# Shaping a nanobody against nucleoside 2-deoxyribosyltransferase

The target was a bacterial nucleoside 2-deoxyribosyltransferase: MEKAYISISFKNRKKLDAEISALKEVLQKHNIRPQVFVDEYVFSPEQEKEMMEQATKDISESSLLIAELTEKAIGVGIEVGYAAALKIPVLYVKHKNAEYSKTIGGLSAKVISYENTEDLKKQLDQYLNLN

The starting binder was this nanobody: QVQLVESGGGLVQAGDSLRVSCAGSGFTFHLKNMGWFRQAPGKEREFVASILHFGTTDYADSVRGRFTISRDNAESMMYLQMNSLKPEDTAVYYCAAVRPGITDYSLPENYDYWGQGTQVTVSS

Folding the sequences together gives this model.
């Protein structure tokens, strides 16, 4: 089963329950396992090296990285760069009202600028069907 | 379940052109980096060409300038256009999908899915 790594900052995770649920729903419809890294692990503050070793390993095993960047997040940007270097497609996801990052866009195979969760699901479904 | 199915092989004369095709199903085709390999009797499977999800291509030196790899993501198809064919190009041609996180496309062990192959025979 193919895997999609969902890159989202720890700070923003709780604000985006509906959006993450929407991403998971569509990915599962397409037989792609959603991995929300911040939901799967608990690392102590002293385990920053172990955390990034696990994150880079999980990204390297993924067929797609979805970068949720409605708000700026240095950690998500680093993960985007890592995926791009490994020739893993990057999908840049942001709310339509959020600032656009040219750097992330330049590393991304697709940008989804969404209005609401129904629009997010529609655009992701279209991208995964790609026709 | 993932399937890759080659077609379009056959018998041609030296100097002819031939296009082989690969149909992908059971996975999200446009997310995969892909490649073509070939295997002549008694030889190891050798790299022919690769194409990344965003369209970048690479070729083995023995085919560069004669072969063109392409993809149609809308139809989940990959192609290998083979021009100026030589008897040395005689082989079974395989399409394959690259493992996640791989950047060396020349090694068969870096591919996680393979087709069953299509025979190309080039006579003198």
């Amino acid at each position: 089963m193919e895997k999609a790594y969902i890159s989202i900052s720890f700070k923003n995770r709780k604000k985006l329950d509906a959006e993450i649920s929407a991403l998971k729903e569509v990915l599962q419809k397409h037989n792609i396992r959603p991995q929300v890294f911040v939901d799967e692990y608990v690392f102590s503050p002293e385990q920053e090296k172990e955390m990034m070793e696990q994150a880079t390993k999980d990204i390297s095993e993924s067929s797609l990285l979805i970068a949720e960047l409605t708000e700026k997040a240095i950690g998500v940007g680093i993960e985007v760069g890592y995926a791009a270097a490994l020739k893993i497609p990057v999908l840049y996801v942001k709310h339509k009202n959020a600032e656009y990052s040219k750097t992330i866009g330049g590393l991304s195979a697709k940008v989804i600028s969404y209005e609401n969760t129904e629009d997010l699901k529609k655009q992701l479904d279209q991208y995964l069907n790609l026709n | 379940q993932v399937q890759l199915v080659e077609s379009g092989g056959g018998l041609v004369q030296a100097g002819d052109s031939l296009r082989v095709s690969c149909a992908g199903s059971g996975f999200t085709f446009h997310l995969k980096n892909m490649g073509w390999f070939r295997q002549a009797p008694g030889k190891e499977r050798e790299f022919v060409a690769s194409i990344l999800h965003f369209g970048t291509t690479d070729y083995a030196d023995s085919v560069r300038g004669r072969f063109t790899i392409s993809r149609d993501n809308a139809e989940s198809m990959m192609y290998l256009q083979m021009n100026s064919l030589k008897p040395e190009d005689t082989a079974v041609y395989y399409c394959a999908a690259v493992r996640p996180g791989i950047t060396d496309y020349s090694l068969p062990e870096n591919y996680d899915y393979w087709g069953q192959g299509t025979q190309v025979t080039v006579s003198s």

The site combined helical target residues, including S60, E61, L86, Y127 and L128, with strand residue L64 and loop residues such as E2, K87 and P89. The nanobody's CDR1 loop lay against the Y127 region, CDR2 met K87, and CDR3 reached S60–S62 and L86.

All structures and binding effects described here were computed, not measured. Residues are numbered sequentially along each chain, without an antibody numbering scheme. Each trial made replacements in the incumbent, the best binder so far, and was compared with it.

## The three loops at the interface

Trial 1 combined F27P and T28L in CDR1 and was predicted to bind worse. P27 packed on target E2, which F27 had only grazed. L28 packed on target E2, I32 and L64 but lacked T28's backbone hydrogen bond to E2. Binder K32 and Y113 gained polar contacts with E2, while binder H30 and L31 lost some packing and H53 lost its hydrogen bond to target K87. The rearrangement apparently cost more than it gained.

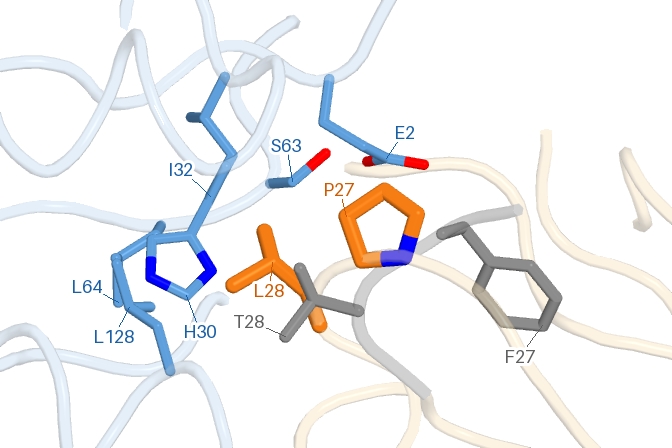
F27P and T28L near target E2, I32 and L64, with old side chains gray, new ones orange and target residues blue. Only one of the repeated predictions is pictured each time, with dashes for its possible hydrogen bonds; only those that persist from model to model count as bonds in the text.

Trial 2, with N33F, F54G and I102E, was predicted to bind far worse. Binder N33 had hydrogen-bonded to the backbone of target K87, F54 had packed on K87, and I102 had brushed target L86. Phenylalanine has no polar group for that bond, and glycine has no side chain to pack. No reliable pose emerged, so the individual effects remained unknown.

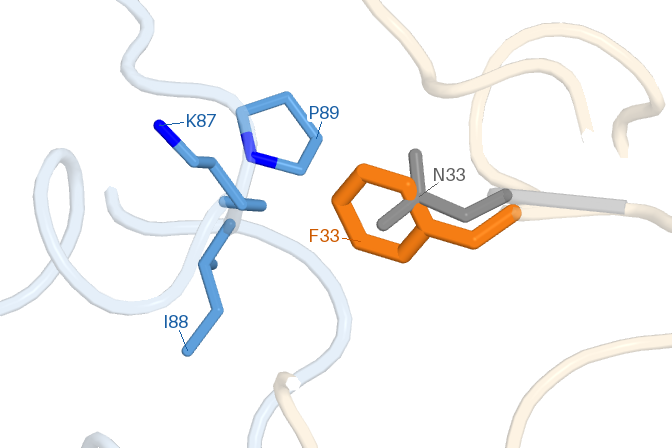
N33F, overlaid on the earlier pose, near target K87, I88 and P89.

In trial 3, P100Q alone in CDR3 gave worse predicted binding. Both residues packed on target E61 and S62, so the contacts did not explain the drop. Proline's ring restricts the backbone and may have helped hold the loop in shape.

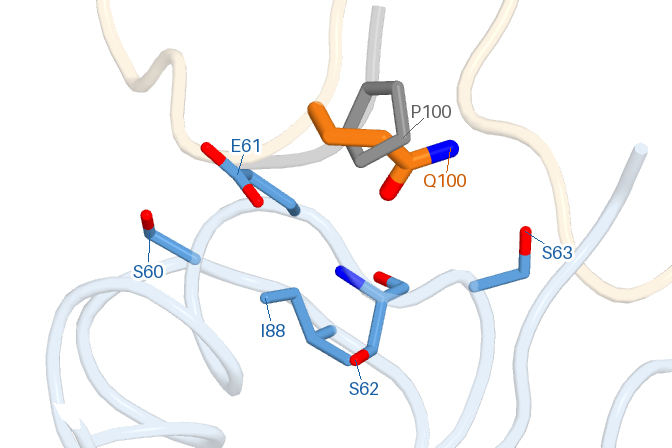
P100Q beside target E61 and S62.

Trial 4 paired H30L with H53I, and predicted binding was far worse. Binder H30 had hydrogen-bonded to the backbone of target Y127 and packed on Y127, L128 and L130. Binder H53 had bonded to the backbone of target K87 and packed on P89. Aliphatic side chains cannot supply such bonds, which may be why no dependable complex was found.

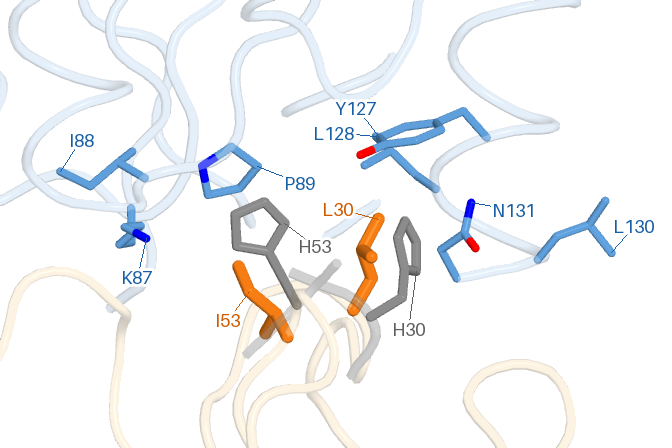
H30L and H53I near target K87, P89, Y127 and L130.

Trial 5 introduced P100Y, G101I and Y105H and was predicted to bind far worse. Binder P100 had rested on target E61 and S62, G101 had formed a backbone-to-backbone hydrogen bond with S60, and Y105 had skimmed K87. The variant could not be placed reliably, perhaps because bulky residues crowded a close-fitting turn.

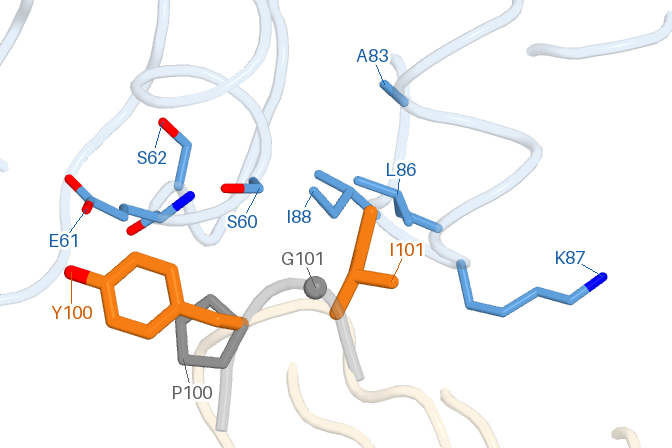
P100Y and G101I, overlaid on the earlier pose, near target S60, E61, S62 and L86.

Trial 6 tested H30I alone and was predicted to bind about equally well. Isoleucine lost the hydrogen bond to target Y127 and packed on Y127, L130 and N131. Binder A74 gained a backbone bond to target L130, while binder T28 lost its bond to E2 and L31 its packing on Y127. The histidine's bond was therefore dispensable here, possibly because new contacts compensated. Isoleucine was not retained.

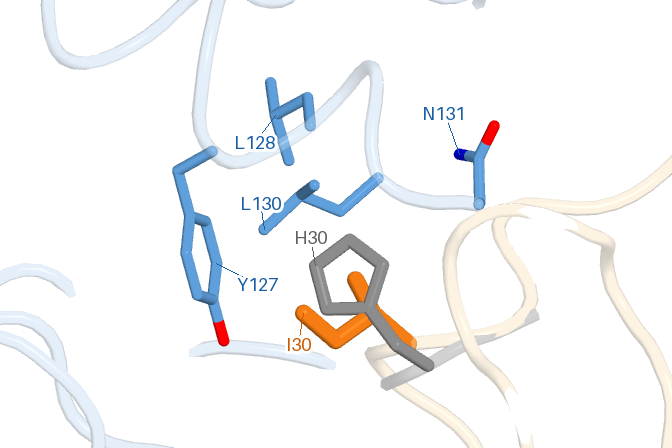
H30I beside target Y127, L130 and N131.

## CDR3 and its surroundings

Trial 7 brought together R99K, S106T and D112E and was predicted to bind better. None of these positions contacted the target steadily, before or after. The replacements preserved charge or polarity and might have adjusted the loop's shape, but the contacts offered no explanation. All three entered the incumbent.

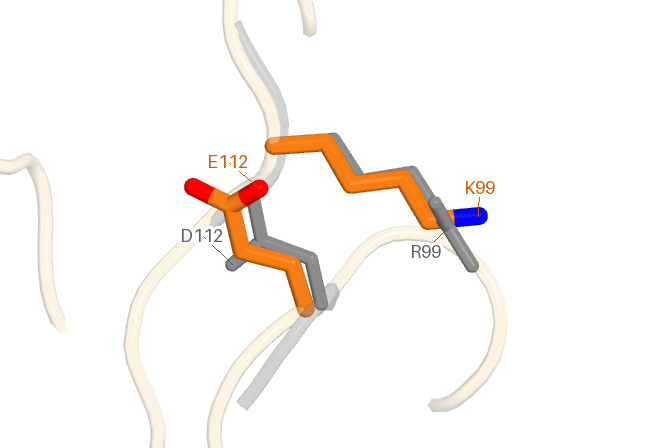
R99K and D112E, with no target residue close enough to be drawn.

With T103I in trial 8, predicted binding was essentially unchanged. Threonine and isoleucine, both branched near the backbone, each packed on target L86. The extra hydrophobicity brought no evident advantage, and the incumbent kept threonine.

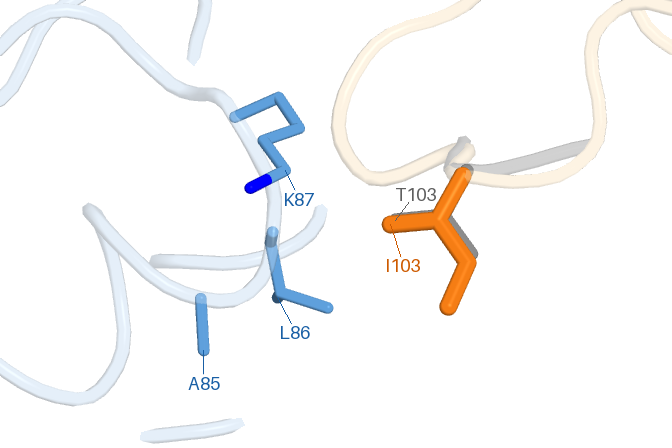
T103I beside target L86.

## The surface from Y127 to K87

Trial 9 joined H30N to L52R and was predicted to bind far worse, with no trustworthy pose. Asparagine offered less surface than binder H30 had laid against target Y127, L128 and L130. Binder L52 had packed on target K87, where arginine could introduce repulsion between positive charges. Either replacement might have been responsible.

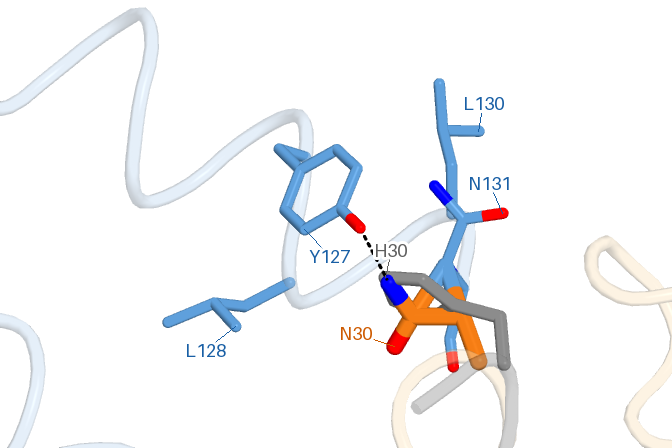
H30N near target Y127, L128 and L130.

For trial 10, comprising F27L, N33D and G101K, the prediction was far worse binding. Binder F27 had scarcely met target E2. Aspartate lacks the amide donor with which binder N33 probably bonded to target K87's backbone, and lysine added bulk where G101 had approached target S60. Without a reliable pose, these remained possible explanations only.

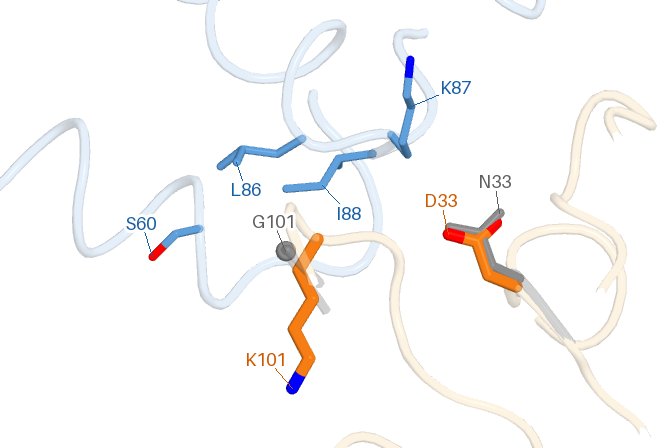
N33D and G101K, overlaid on the earlier pose, near target S60, L86 and K87.

Trial 11 made the single replacement L31F and was predicted to bind better. Leucine had packed on target L64, P89 and Y127. Phenylalanine kept those partners and also reached target I32, S63 and L128, suggesting that its broad ring filled this largely hydrophobic patch more completely. Although binder F54 lost its packing on target K87, F31 was carried forward.

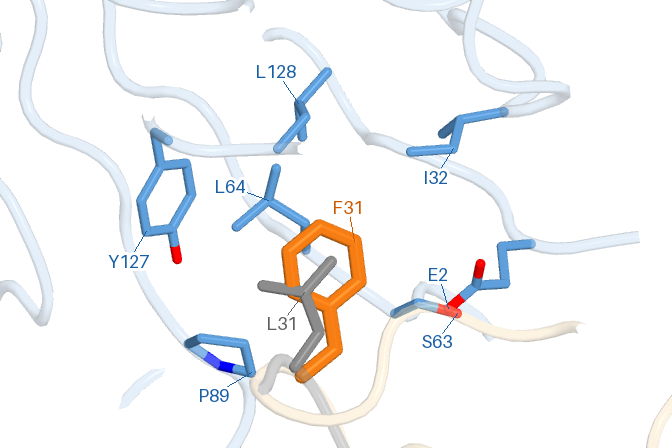
L31F among target I32, S63, L64, P89, Y127 and L128.

Trial 12, F27M with T28R, was predicted to bind far worse. By then, binder T28 bonded to target E2 through both backbone and side chain. R28 formed a salt bridge with E2, hydrogen-bonded to target H30 and L128, and packed on target H30 and I32, while M27 made no steady contact. Binder F31 gained target E2 but lost P89, and the binder's own H30 lost target L128. Attractive polar contacts may thus have come at the expense of neighboring packing.

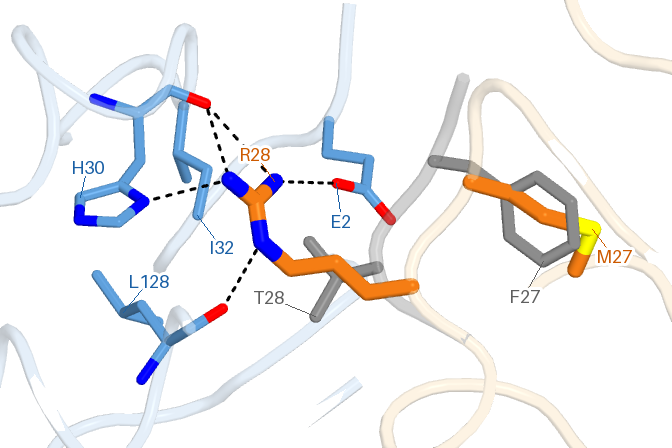
F27M and T28R near target E2, H30, I32 and L128.

In trial 13, N33S, H53G and Y105G led to far worse predicted binding and no credible pose. Binder N33 and H53 had both bonded to target K87's backbone, H53 had packed on P89, and Y105 had lightly touched K87. Shortening or removing these side chains plausibly left that target loop poorly held.

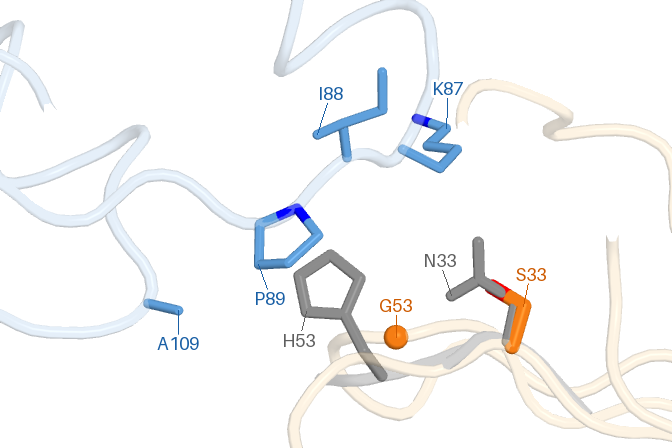
N33S and H53G, overlaid on the earlier pose, near target K87, I88 and P89.

## The CDR3 tip and the flanking loops

Trial 14 combined T28I, P100T and G101M and was predicted to bind far worse. Isoleucine could not reproduce binder T28's side-chain bond to target E2. Threonine removed the proline ring beside target E61 and S62, and methionine enlarged a glycine that now only grazed target S60, L86 and I88. The pose was too uncertain to separate these effects.

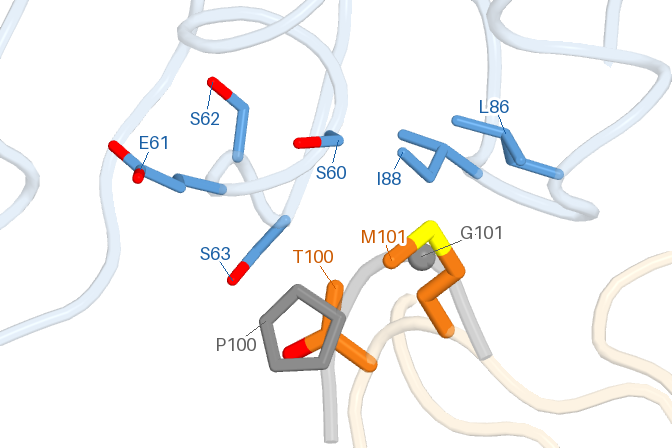
P100T and G101M near target S60, E61, S62 and L86.

Trial 15 carried H30F, L52R and Y105I; it was predicted to bind far worse and had no settled pose. The replacements removed binder H30's polar ring beside target Y127 and altered L52's packing and Y105's faint contact at target K87. Sharing R52 with trial 9 made charge repulsion a suspect, though that replacement was never tested alone.

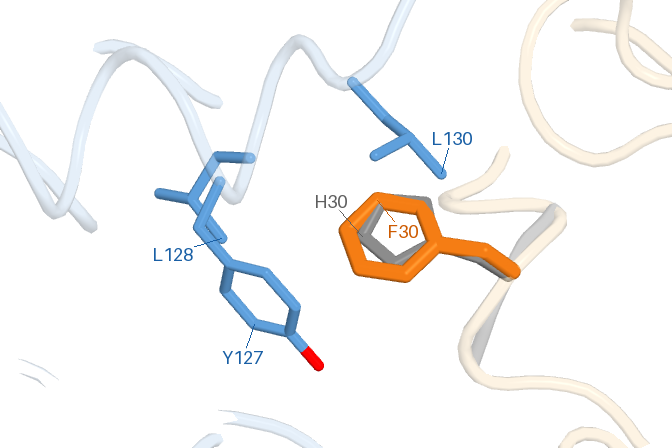
H30F, overlaid on the earlier pose, near target Y127, L128 and L130.

Trial 16 paired I102K with T103I and was predicted to bind better. Binder position 102 still only brushed target L86, and position 103 still packed on it, so the contacts did not account for the gain. T103I alone had been neutral in an earlier incumbent, which hinted at a role for lysine or for the combination. Both were kept.

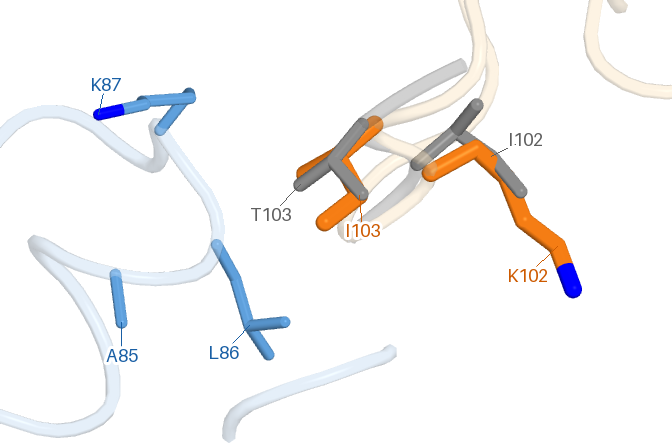
I102K and T103I near target A85, L86 and K87.

Trial 17, G101A, was predicted to bind worse. Alanine packed on target S60 and L86, which glycine had only grazed, but binder P100 lost contact with target S62. Even a methyl group may have displaced the turn or restricted its backbone, consistent with the poor results of variants carrying larger residues here.

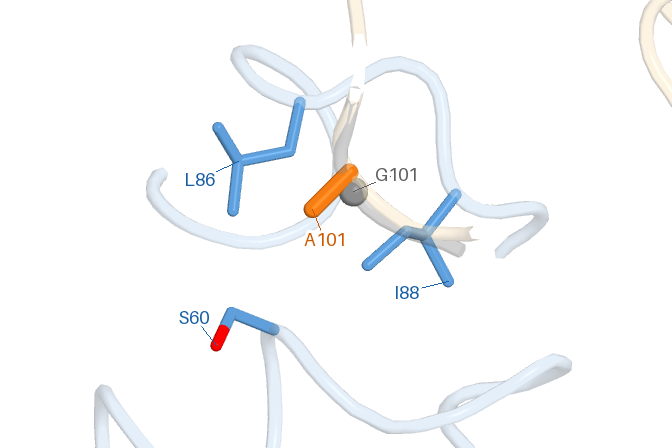
G101A beside target S60, L86 and I88.

## What the target favors

The best design came from trial 16 and carried L31F, R99K, I102K, T103I, S106T and D112E. It was predicted to bind far better than the starting nanobody, with a confidently modelled interface in which binder F54 again packed on target K87.

Its sequence was: QVQLVESGGGLVQAGDSLRVSCAGSGFTFHFKNMGWFRQAPGKEREFVASILHFGTTDYADSVRGRFTISRDNAESMMYLQMNSLKPEDTAVYYCAAVKPGKIDYTLPENYEYWGQGTQVTVSS

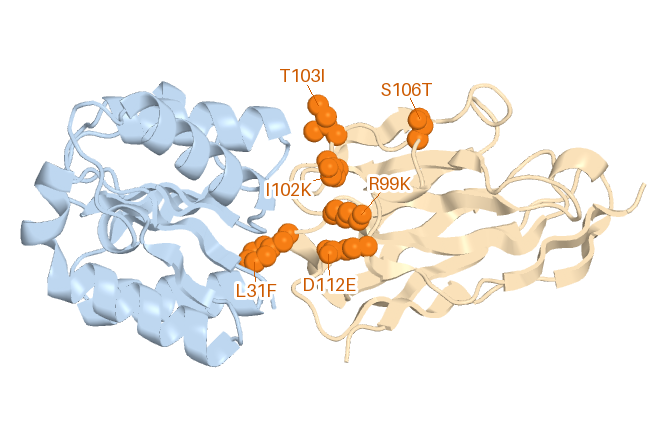
The final complex, with the target pale blue, the binder pale orange and side chains that differ from the start as orange spheres.

The predictions favor an aromatic ring at binder position 31, covering the patch around target L64, P89 and Y127. Nearby, they support T28 for hydrogen bonding to target E2, and a side chain at binder position 30 that packs on Y127 and L130, with histidine and isoleucine performing similarly.

Around target K87, they favor keeping binder N33 and H53 as hydrogen-bond partners for the backbone, with hydrophobic L52 and F54 alongside, although these positions were only changed in combinations. In CDR3, they favor P100 and G101 beside target S60–S62, and threonine or isoleucine at 103 against target L86. The other retained CDR3 replacements were favored only as groups.

The predictions argue against adding bulk at binder position 101 or replacing P100 and, less certainly, against arginine at 52 or disturbing positions 27 and 28 together. They also caution against gaining a contact at the cost of the packing around it.